Designing a minibinder against CRP

The target is the cAMP-activated global transcriptional regulator CRP from Gammaproteobacteria: MIENVSIFEGMAPSDLALIEQRMVRRTYPRNTIILSEGDNSDSLYVILSGRVKVYLNDENGKEAIINYQEAGEYFGELSLIDDYKRSASIMTMVKSTMAIMSKQAFHQVMKSNPDIAIHLLKDMVHRVRTLTNEVKSLVLSDVYGRLSKTLLSMAIERDGIMVIEGHVTQQELANRIGASREMVCRIFKDLVKGGYITTGSNQFTINKQLPARY

The starting binder has 70 residues: SKYSDKRLRDIADALKALDNTDPRMLRVMVKLIEMLPGAKDELLEFFKDDPETADFLRDVFKRVADEDNN

Backbone model:
């Protein structure tokens, strides 16, 4: 069962058996809070079956769901590594069975099996890259709305064609809409590639209705 | 080397993205790097010709070490 968990990848069956001996199985009903934000951590949890949500509560008590985790995934590791309190709450969505490892056992297992630390690091890098890409996607969508509105406000109709005259740079557009030049450049490149905008020496042309969204 | 060029760049990029946004995750990643034999030294060597990144990495490792002493 734990052989399919990313942090234990590639371990020999004899090593996995020793690790499993350091774990306790526990089954939780649906809608059970396993960890609360601010709790002191004492265990790593591996999901053997079931599903959990990872969430925060805002100042009004509303939930902000960060993620869902399923069988083969793990949680609770951050507090075991940095000794800080839990940063998010974990609740079961269905009846779930966990393999639970104490903090002391976790550190001993990592010391004896340094590849676990490599796998943890790899998982964290992937998590950061995924989050960064999601933020970039959200920011680009918002920037596009401001850019398209600004381009249309600057354009004049000439002979049935929408034209923006003058030496308007991508940096100037970025400054006007409160975005980075890199974001404006990326959006502009895509608009040109899609045939929506054509650039010239002293002007650019809006050839067809700009997309509703990016 | 035990760590590919891509992995070393990914780690540095992740640490930069976390700086000023998620100091807890930054701290955790640094502690994991310090648990890995030679990983810190390989990161610094890989970026020896990029003084901005090298200085950033040294600063990050120092900050986490200073936090542990407090």
């Amino acid at each position: 069962m734990i052989e399919n968990v990313s942090i234990f990848e590639g371990m020999a069956p004899s090593d996995l058996a020793l690790i499993e001996q350091r774990m306790v199985r526990r089954t939780y009903p649906r809608n059970t809070i396993i960890l609360s934000e601010g709790d002191n951590s004492d265990s790593l949890y591996v999901i053997l079956s079931g599903r959990v949500k990872v969430y925060l509560n805002d100042e009004n008590g509303k939930e902000a769901i960060i993620n869902y985790q399923e069988a083969g995934e793990y949680f609770g590791e951050l507090s075991l590594i940095d000794d800080y309190k839990r940063s998010a709450s974990i609740m079961t969505m269905v009846k779930s069975t966990m393999a639970i490892m104490s903090k002391q056992a976790f550190h001993q297992v990592m010391k004896s099996n340094p590849d676990i630390a490599i796998h943890l690091l790899k998982d964290m890098v992937h998590r950061v890259r995924t989050l960064t890409n999601e933020v970039k996607s959200l920011v680009l969508s918002d920037v596009y709305g401001r850019l398209s509105k600004t381009l249309l406000s600057m354009a004049i109709e000439r002979d049935g064609i929408m034209v923006i005259e003058g030496h308007v740079t991508q940096q100037e557009l970025a400054n006007r809409i409160g975005a980075s030049r890199e974001m404006v450049c990326r959006i502009f490149k895509d608009l040109v590639k899609g045939g929506y905008i054509t650039t010239g020496s002293n002007q650019f042309t809006i050839n067809k209705q700009l997309p509703a969204r990016y | 080397s035990k760590y590919s060029d891509k992995r070393l760049r990914d780690i540095a990029d992740a640490l930069k993205a976390l700086d000023n946004t998620d100091p807890r995750m930054l701290r955790v990643m640094v502690k994991l790097i310090e648990m890995l034999p030679g990983a810190k030294d390989e990161l610094l060597e890989f970026f020896k010709d990029d003084p901005e990144t090298a200085d950033f990495l040294r600063d990050v490792f120092k900050r986490v070490a200073d936090e542990d002493n407090n």

The target site is largely helical. It includes hydrophobic side chains such as Leu78, Ile81, Ile118, Leu121, Met124 and Val128, the charged Asp115 and Arg129, and a loop bearing Asp82 and Tyr84. Below, residues numbered up to 70 are the binder's and higher numbers are the target's.

Every structure and outcome here is a computer prediction, not a laboratory measurement. Each candidate is made from the current lead, initially the starting binder, and compared with it.

1. What happens with tryptophan in place of Asp10 and methionine in place of Leu36? Asp10 forms a salt bridge with the target's Arg129, and Leu36 rests on Ala117 and Ile118. The pair is predicted to destabilize the complex. Met36 keeps leucine's partners, while Trp10 lies against Leu121, Lys122 and Val125, packing that may not repay the lost salt bridge.

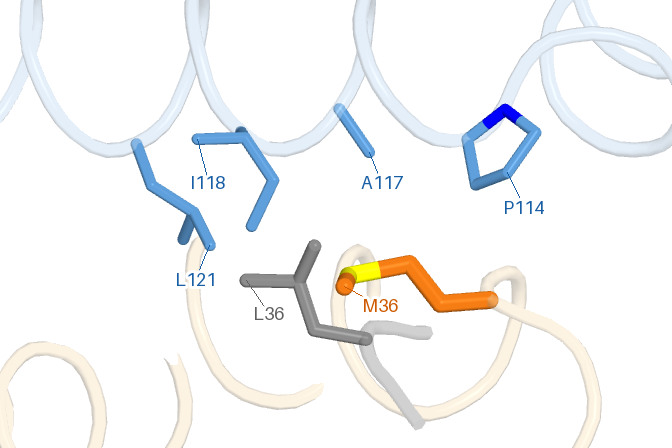
Methionine in place of Leu36 near Pro114, Ala117, Ile118 and Leu121, with the old side chain gray, the new one orange and the target's residues blue. Only one of the repeated predictions is pictured each time, with dashes for its possible hydrogen bonds; the description keeps to bonds found in a majority of the models.

2. How does the binder fare with glycine in place of Met25 and asparagine in place of Lys31? Met25 packs against the target's Leu78 and Met124, and Lys31 against Ile81 and Asp82. The prediction is a less stable complex. Both new residues only graze the target, and Arg24 loses its hold on Ser79 and Asp82. Shorter side chains probably leave the interface underfilled, and glycine may also loosen the helix.

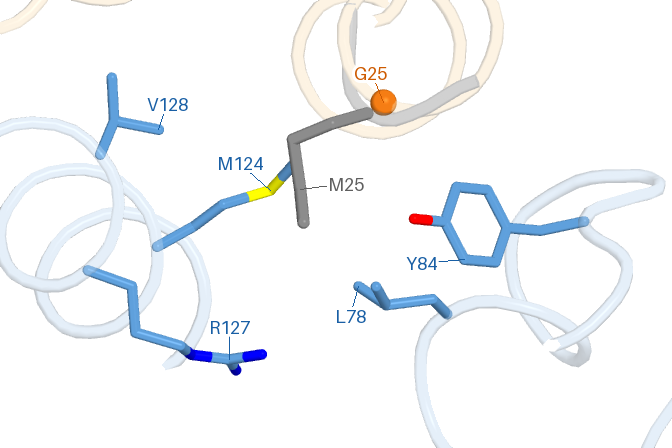
Glycine in place of Met25, with the target's Leu78, Tyr84, Met124 and Val128.

3. What follows from methionine in place of both Arg24 and Val28, with alanine in place of Leu32? Arg24 bonds to the target's Ser79, Asp82 and loop backbone. Val28 and Leu32 share Ile81 and Met124, and Leu32 also reaches Ala117, Leu120 and Leu121. These changes are predicted to destabilize the complex severely, and no reliable binding arrangement emerges. Trimming the central leucine is a plausible cause, though the other changes could contribute.

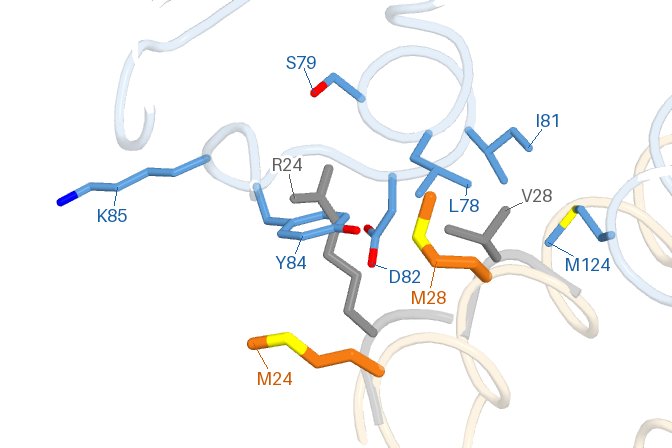
Methionine in place of Arg24 and Val28, with the target's Leu78, Ser79, Ile81, Asp82, Tyr84 and Met124.

4. What does histidine in place of Leu36 do? This loop leucine sits on the target's Ala117 and Ile118. The change is predicted to stabilize the complex, and the candidate becomes the current lead. His36 packs against Pro114 and Ile118 and hydrogen-bonds to Asp115. A ring with polar nitrogens seems to suit this spot, where hydrophobic surface meets a charged group.

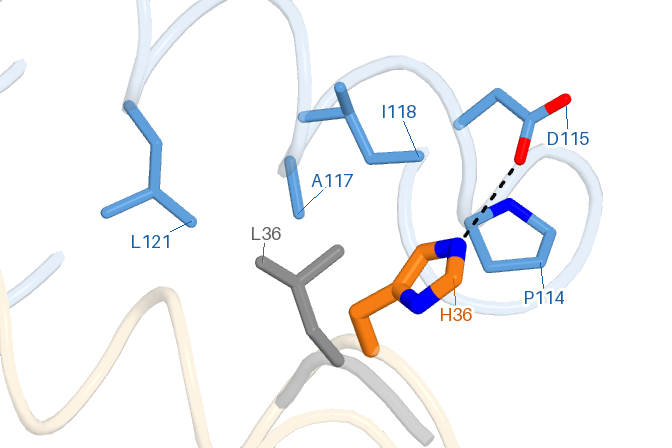
Histidine in place of Leu36, with the target's Pro114, Asp115, Ala117 and Ile118.

5. How does isoleucine in place of Leu32 compare? In the current lead, the leucine touches the target's Ile81, Ala117, Leu120 and Leu121. Predicted stability is essentially unchanged, so the lead stays. Ile32 keeps those partners and adds Met124, suggesting that this hollow accepts either shape of a similarly sized hydrophobic side chain.

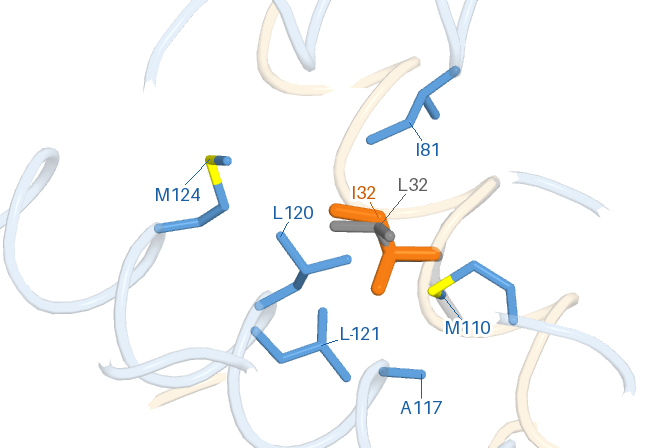
Isoleucine in place of Leu32, with the target's Ile81, Ala117, Leu120, Leu121 and Met124.

6. What about phenylalanine in place of Tyr3, glutamine in place of Arg24 and isoleucine in place of Leu32? Tyr3 leans on the target's Ile118, Arg24 bonds to Ser79, Asp82 and the loop backbone, and Leu32 fills the central hollow. Together they are predicted to stabilize the complex, and all three enter the current lead. Phe3 adds Leu121, Ile32 adds Met124, and Gln24 packs on Tyr84 while Arg27 takes over the salt bridge to Asp82. Since isoleucine alone made little difference, the gain probably involves position 3, position 24 or the combination.

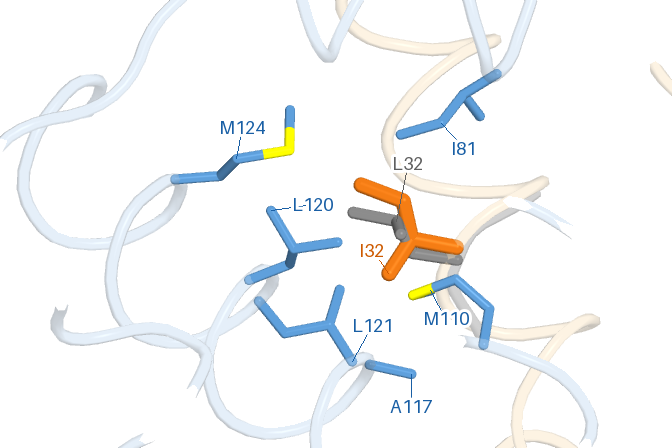
Isoleucine in place of Leu32, with the target's Ile81, Met110, Ala117, Leu120, Leu121 and Met124.

7. What is the effect of arginine in place of both Ala14 and Lys31? Ala14 faces the target's Val125 and Val128, and Lys31 now pairs with Asp82. A large loss of stability is predicted. Both arginines keep the old partners, so the contacts do not readily explain its size. A long, charged side chain may be uncomfortable against the valines, near the positive Arg129.

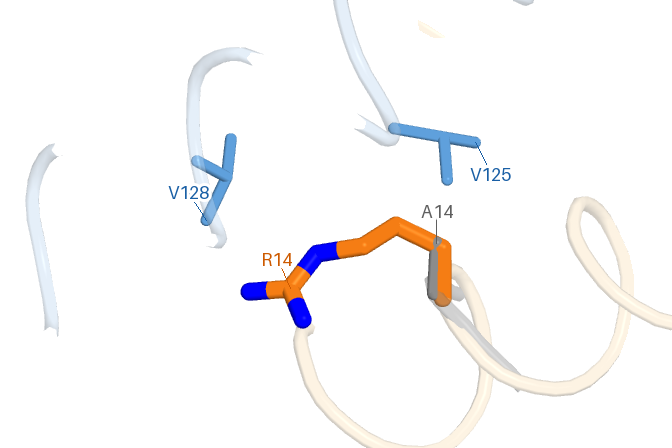
Arginine in place of Ala14, with the target's Val125 and Val128.

8. And valine in place of Ala14, the alanine lying against the target's Val125 and Val128? This is predicted to leave the complex about as stable as before, and the lead keeps alanine. Val14 meets the same valines, and the binder's Asp13 gains a salt bridge to Arg129. The spot apparently tolerates a little more hydrophobic bulk without rewarding it.

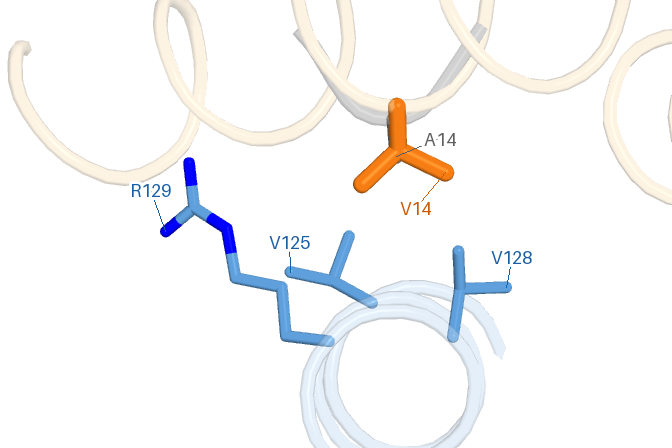
Valine in place of Ala14, with the target's Val125, Val128 and Arg129.

9. What comes of glutamate in place of Phe3, leucine in place of Met25 and asparagine in place of Arg27? Phe3 covers the target's Ile118 and Leu121, Met25 touches Leu78, Tyr84 and Met124, and Arg27 pairs with Asp82. The set is predicted to destabilize the complex. Glu3 finds no lasting partner, Leu25 loses Tyr84, and Asn27 hardly reaches Asp82. Lost packing and the lost salt bridge could both matter.

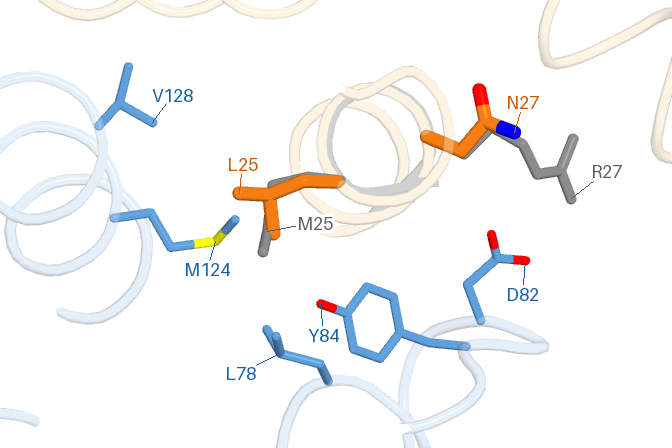
Leucine in place of Met25 and asparagine in place of Arg27, with the target's Leu78, Asp82, Tyr84 and Met124.

10. How does the complex respond to aspartate in place of Ile11? The isoleucine only brushes the target's Leu121 and Val125. The change is predicted to destabilize it sharply. The binder shifts position, Asp11 pairs with Lys136, and Phe3 leaves Ile118 and Leu121. A charge facing hydrophobic surface is probably costly enough to displace the binder, even where the original contact was light.

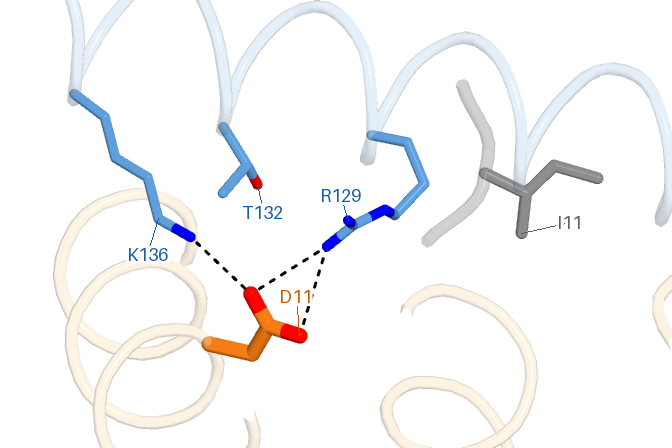
Aspartate in place of Ile11, with the old binder laid onto the new pose and the target's Arg129, Thr132 and Lys136.

11. What results from asparagine in place of Leu18, aspartate in place of Lys31 and valine in place of Ile33? Leu18 packs on the target's Val128, Lys31 pairs with Asp82, and Ile33 touches Leu121. Predicted stability falls steeply. Val33 keeps its partner, but Asn18 scarcely meets Val128, and Asp31 puts a negative charge beside Asp82. Repulsion and lost packing are both likely contributors.

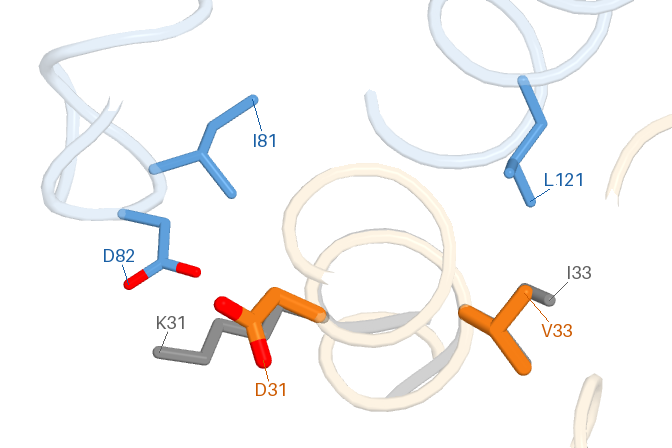
Aspartate in place of Lys31 and valine in place of Ile33, with the target's Ile81, Asp82 and Leu121.

12. What does phenylalanine in place of His36 bring? The histidine lies against the target's Pro114 and Ile118. This swap is predicted to destabilize the complex. Phe36 settles on Ala117 and Ile118, as leucine did, and neighboring Pro37 loses Pro114. A ring alone seems insufficient, perhaps because phenylalanine cannot offer a hydrogen bond to Asp115.

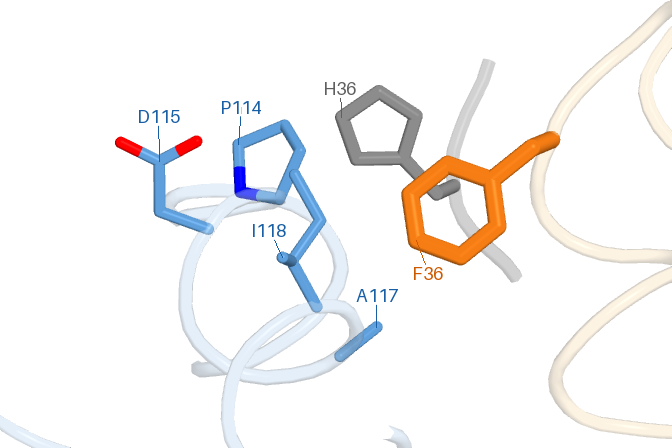
Phenylalanine in place of His36, with the target's Pro114, Asp115, Ala117 and Ile118.

13. How does glutamate in place of Pro37 turn out? This loop proline rests against the target's Pro114. The complex is predicted to lose stability. Glu37 makes no consistent contact with the target. Proline probably supplies both a small packing surface and stiffness in the loop carrying His36.

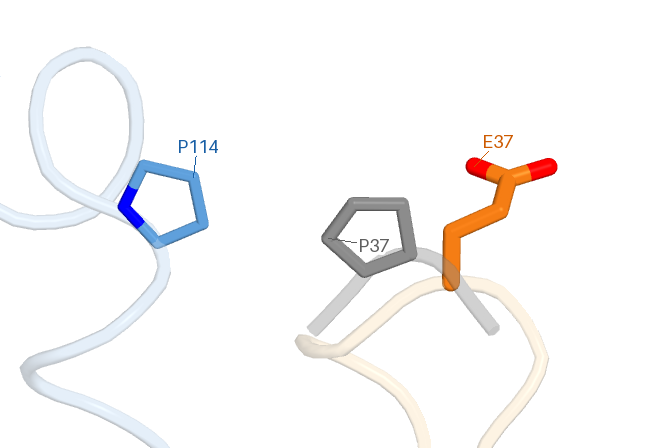
Glutamate in place of Pro37, with the target's Pro114.

14. What happens with leucine in place of Ile32 and phenylalanine in place of His36? Ile32 spans the target's hollow from Ile81 to Met124, and His36 touches Pro114 and Ile118. The pair is predicted to destabilize the complex. Leu32 loses Ala117 and Met124, and Phe36 again trades Pro114 for Ala117. Phenylalanine alone was also unfavorable, whereas leucine and isoleucine were earlier comparable, so position 36 is the likelier cause.

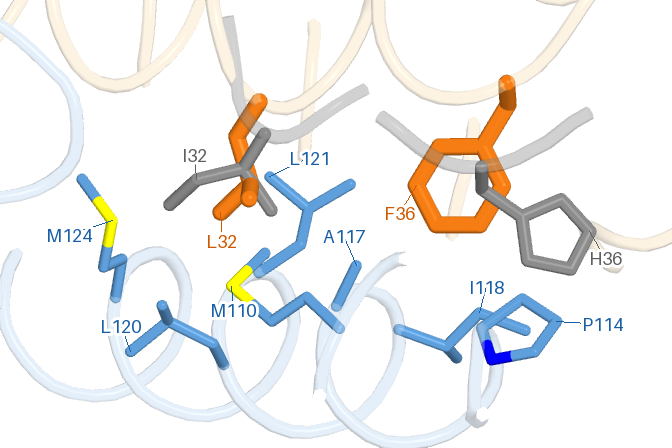
Leucine in place of Ile32 and phenylalanine in place of His36, with the target's Pro114, Ala117, Ile118, Leu120, Leu121 and Met124.

15. What about tryptophan in place of Lys6 and histidine in place of Asp10? Lys6 sits near the target's like-charged Arg129, while Asp10 pairs with that arginine and touches Val125. A less stable complex is predicted. Trp6 has no steady partner, and His10 packs against Arg129 and hydrogen-bonds to it. That bond may be a poor substitute for a salt bridge, consistent with the first candidate.

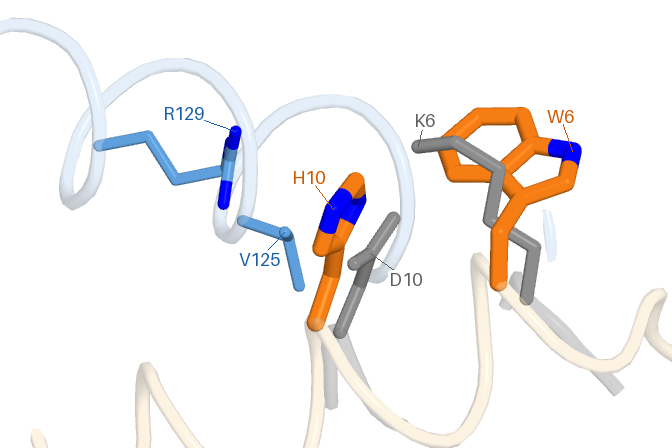
Tryptophan in place of Lys6 and histidine in place of Asp10, with the target's Val125 and Arg129.

16. How do glutamine in place of Ile32 and leucine in place of Met35 affect binding? Ile32 occupies the central hollow, and Met35 touches the target's Ile81 and Met110. They are predicted to destabilize the complex greatly, leaving no dependable model of the bound state. Burying a polar amide among hydrophobic side chains is the likelier problem, although neither change is tested alone.

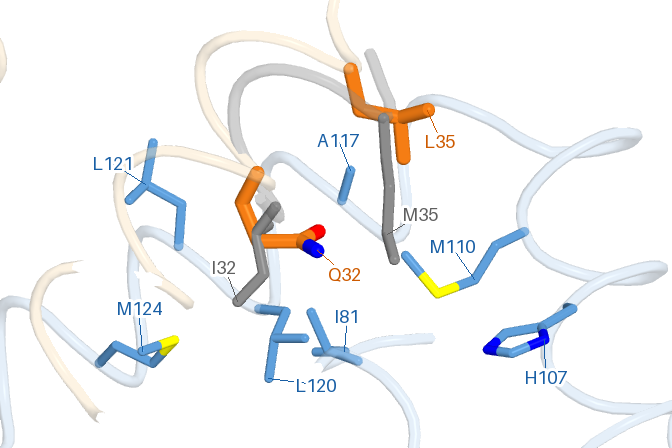
Glutamine in place of Ile32 and leucine in place of Met35, with the target's Ile81, Met110, Ala117, Leu120, Leu121 and Met124.

17. What follows from glutamine in place of Arg7 and methionine in place of Ala39? Arg7 lies near the target's like-charged Lys122, and Ala39, in the binder's third helix, has no regular contact. The pair is predicted to stabilize the complex, and both changes join the current lead. Gln7 only skims Lys122, while Met39 reaches Ala117, Ile118 and Leu121. Reduced repulsion and added hydrophobic packing may each help.

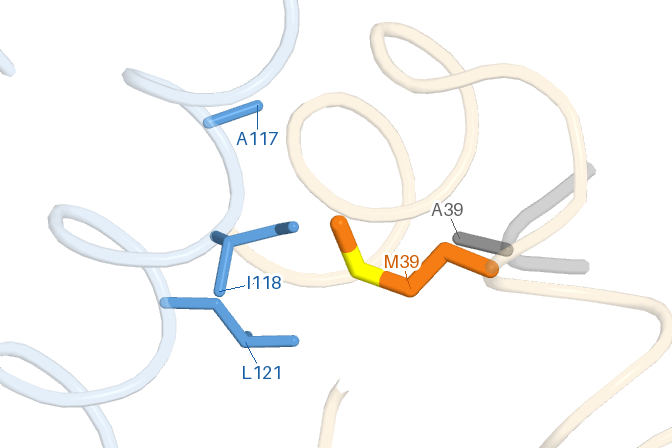
Methionine in place of Ala39, with the target's Ala117, Ile118 and Leu121.

That candidate is the best overall, carrying Phe3, Gln7, Gln24, Ile32, His36 and Met39. Its interface is modelled with confidence, and its complex is predicted to be far more stable than the starting one.

Its sequence is: SKFSDKQLRDIADALKALDNTDPQMLRVMVKIIEMHPGMKDELLEFFKDDPETADFLRDVFKRVADEDNN

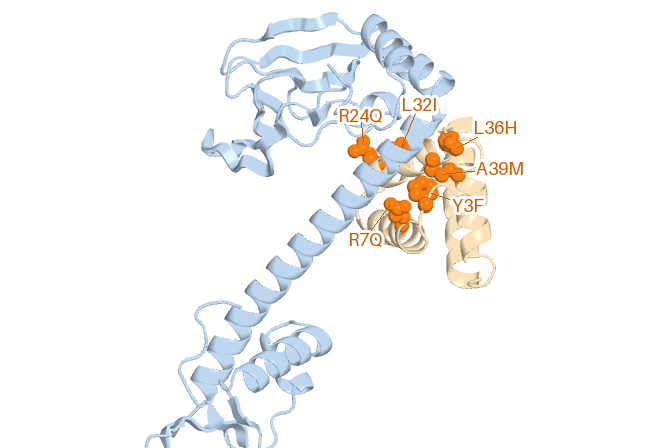
The whole final complex, with the target pale blue, the binder pale orange and side chains that differ from the start as orange spheres.

The predictions favor a binder that covers this target's hydrophobic surface and complements the charges around it. At the center, binder position 32 suits isoleucine or leucine, against the target's Ile81, Ala117, Leu120 and Leu121. Phe3 and Met39 extend the cover over Ile118 and Leu121, while Met25 and Val28 pack beside Tyr84. Along the first helix, the predictions favor hydrophobic residues at 11 and 18 and a small one, alanine or valine, at 14.

At the edges, they favor aspartate at 10 facing the target's Arg129, Arg27 and Lys31 facing Asp82, and a neutral residue at 7 near Lys122, though these preferences come from combined changes. Single changes support histidine at 36 and proline at 37, beside Pro114 and Asp115.

The clearest thing to avoid is a negative charge at position 11. The predictions also disfavor a purely hydrophobic residue at 36 and, less certainly, a small or polar residue at 32, glycine at 25, arginine at 14 and an acid facing the target's Asp82.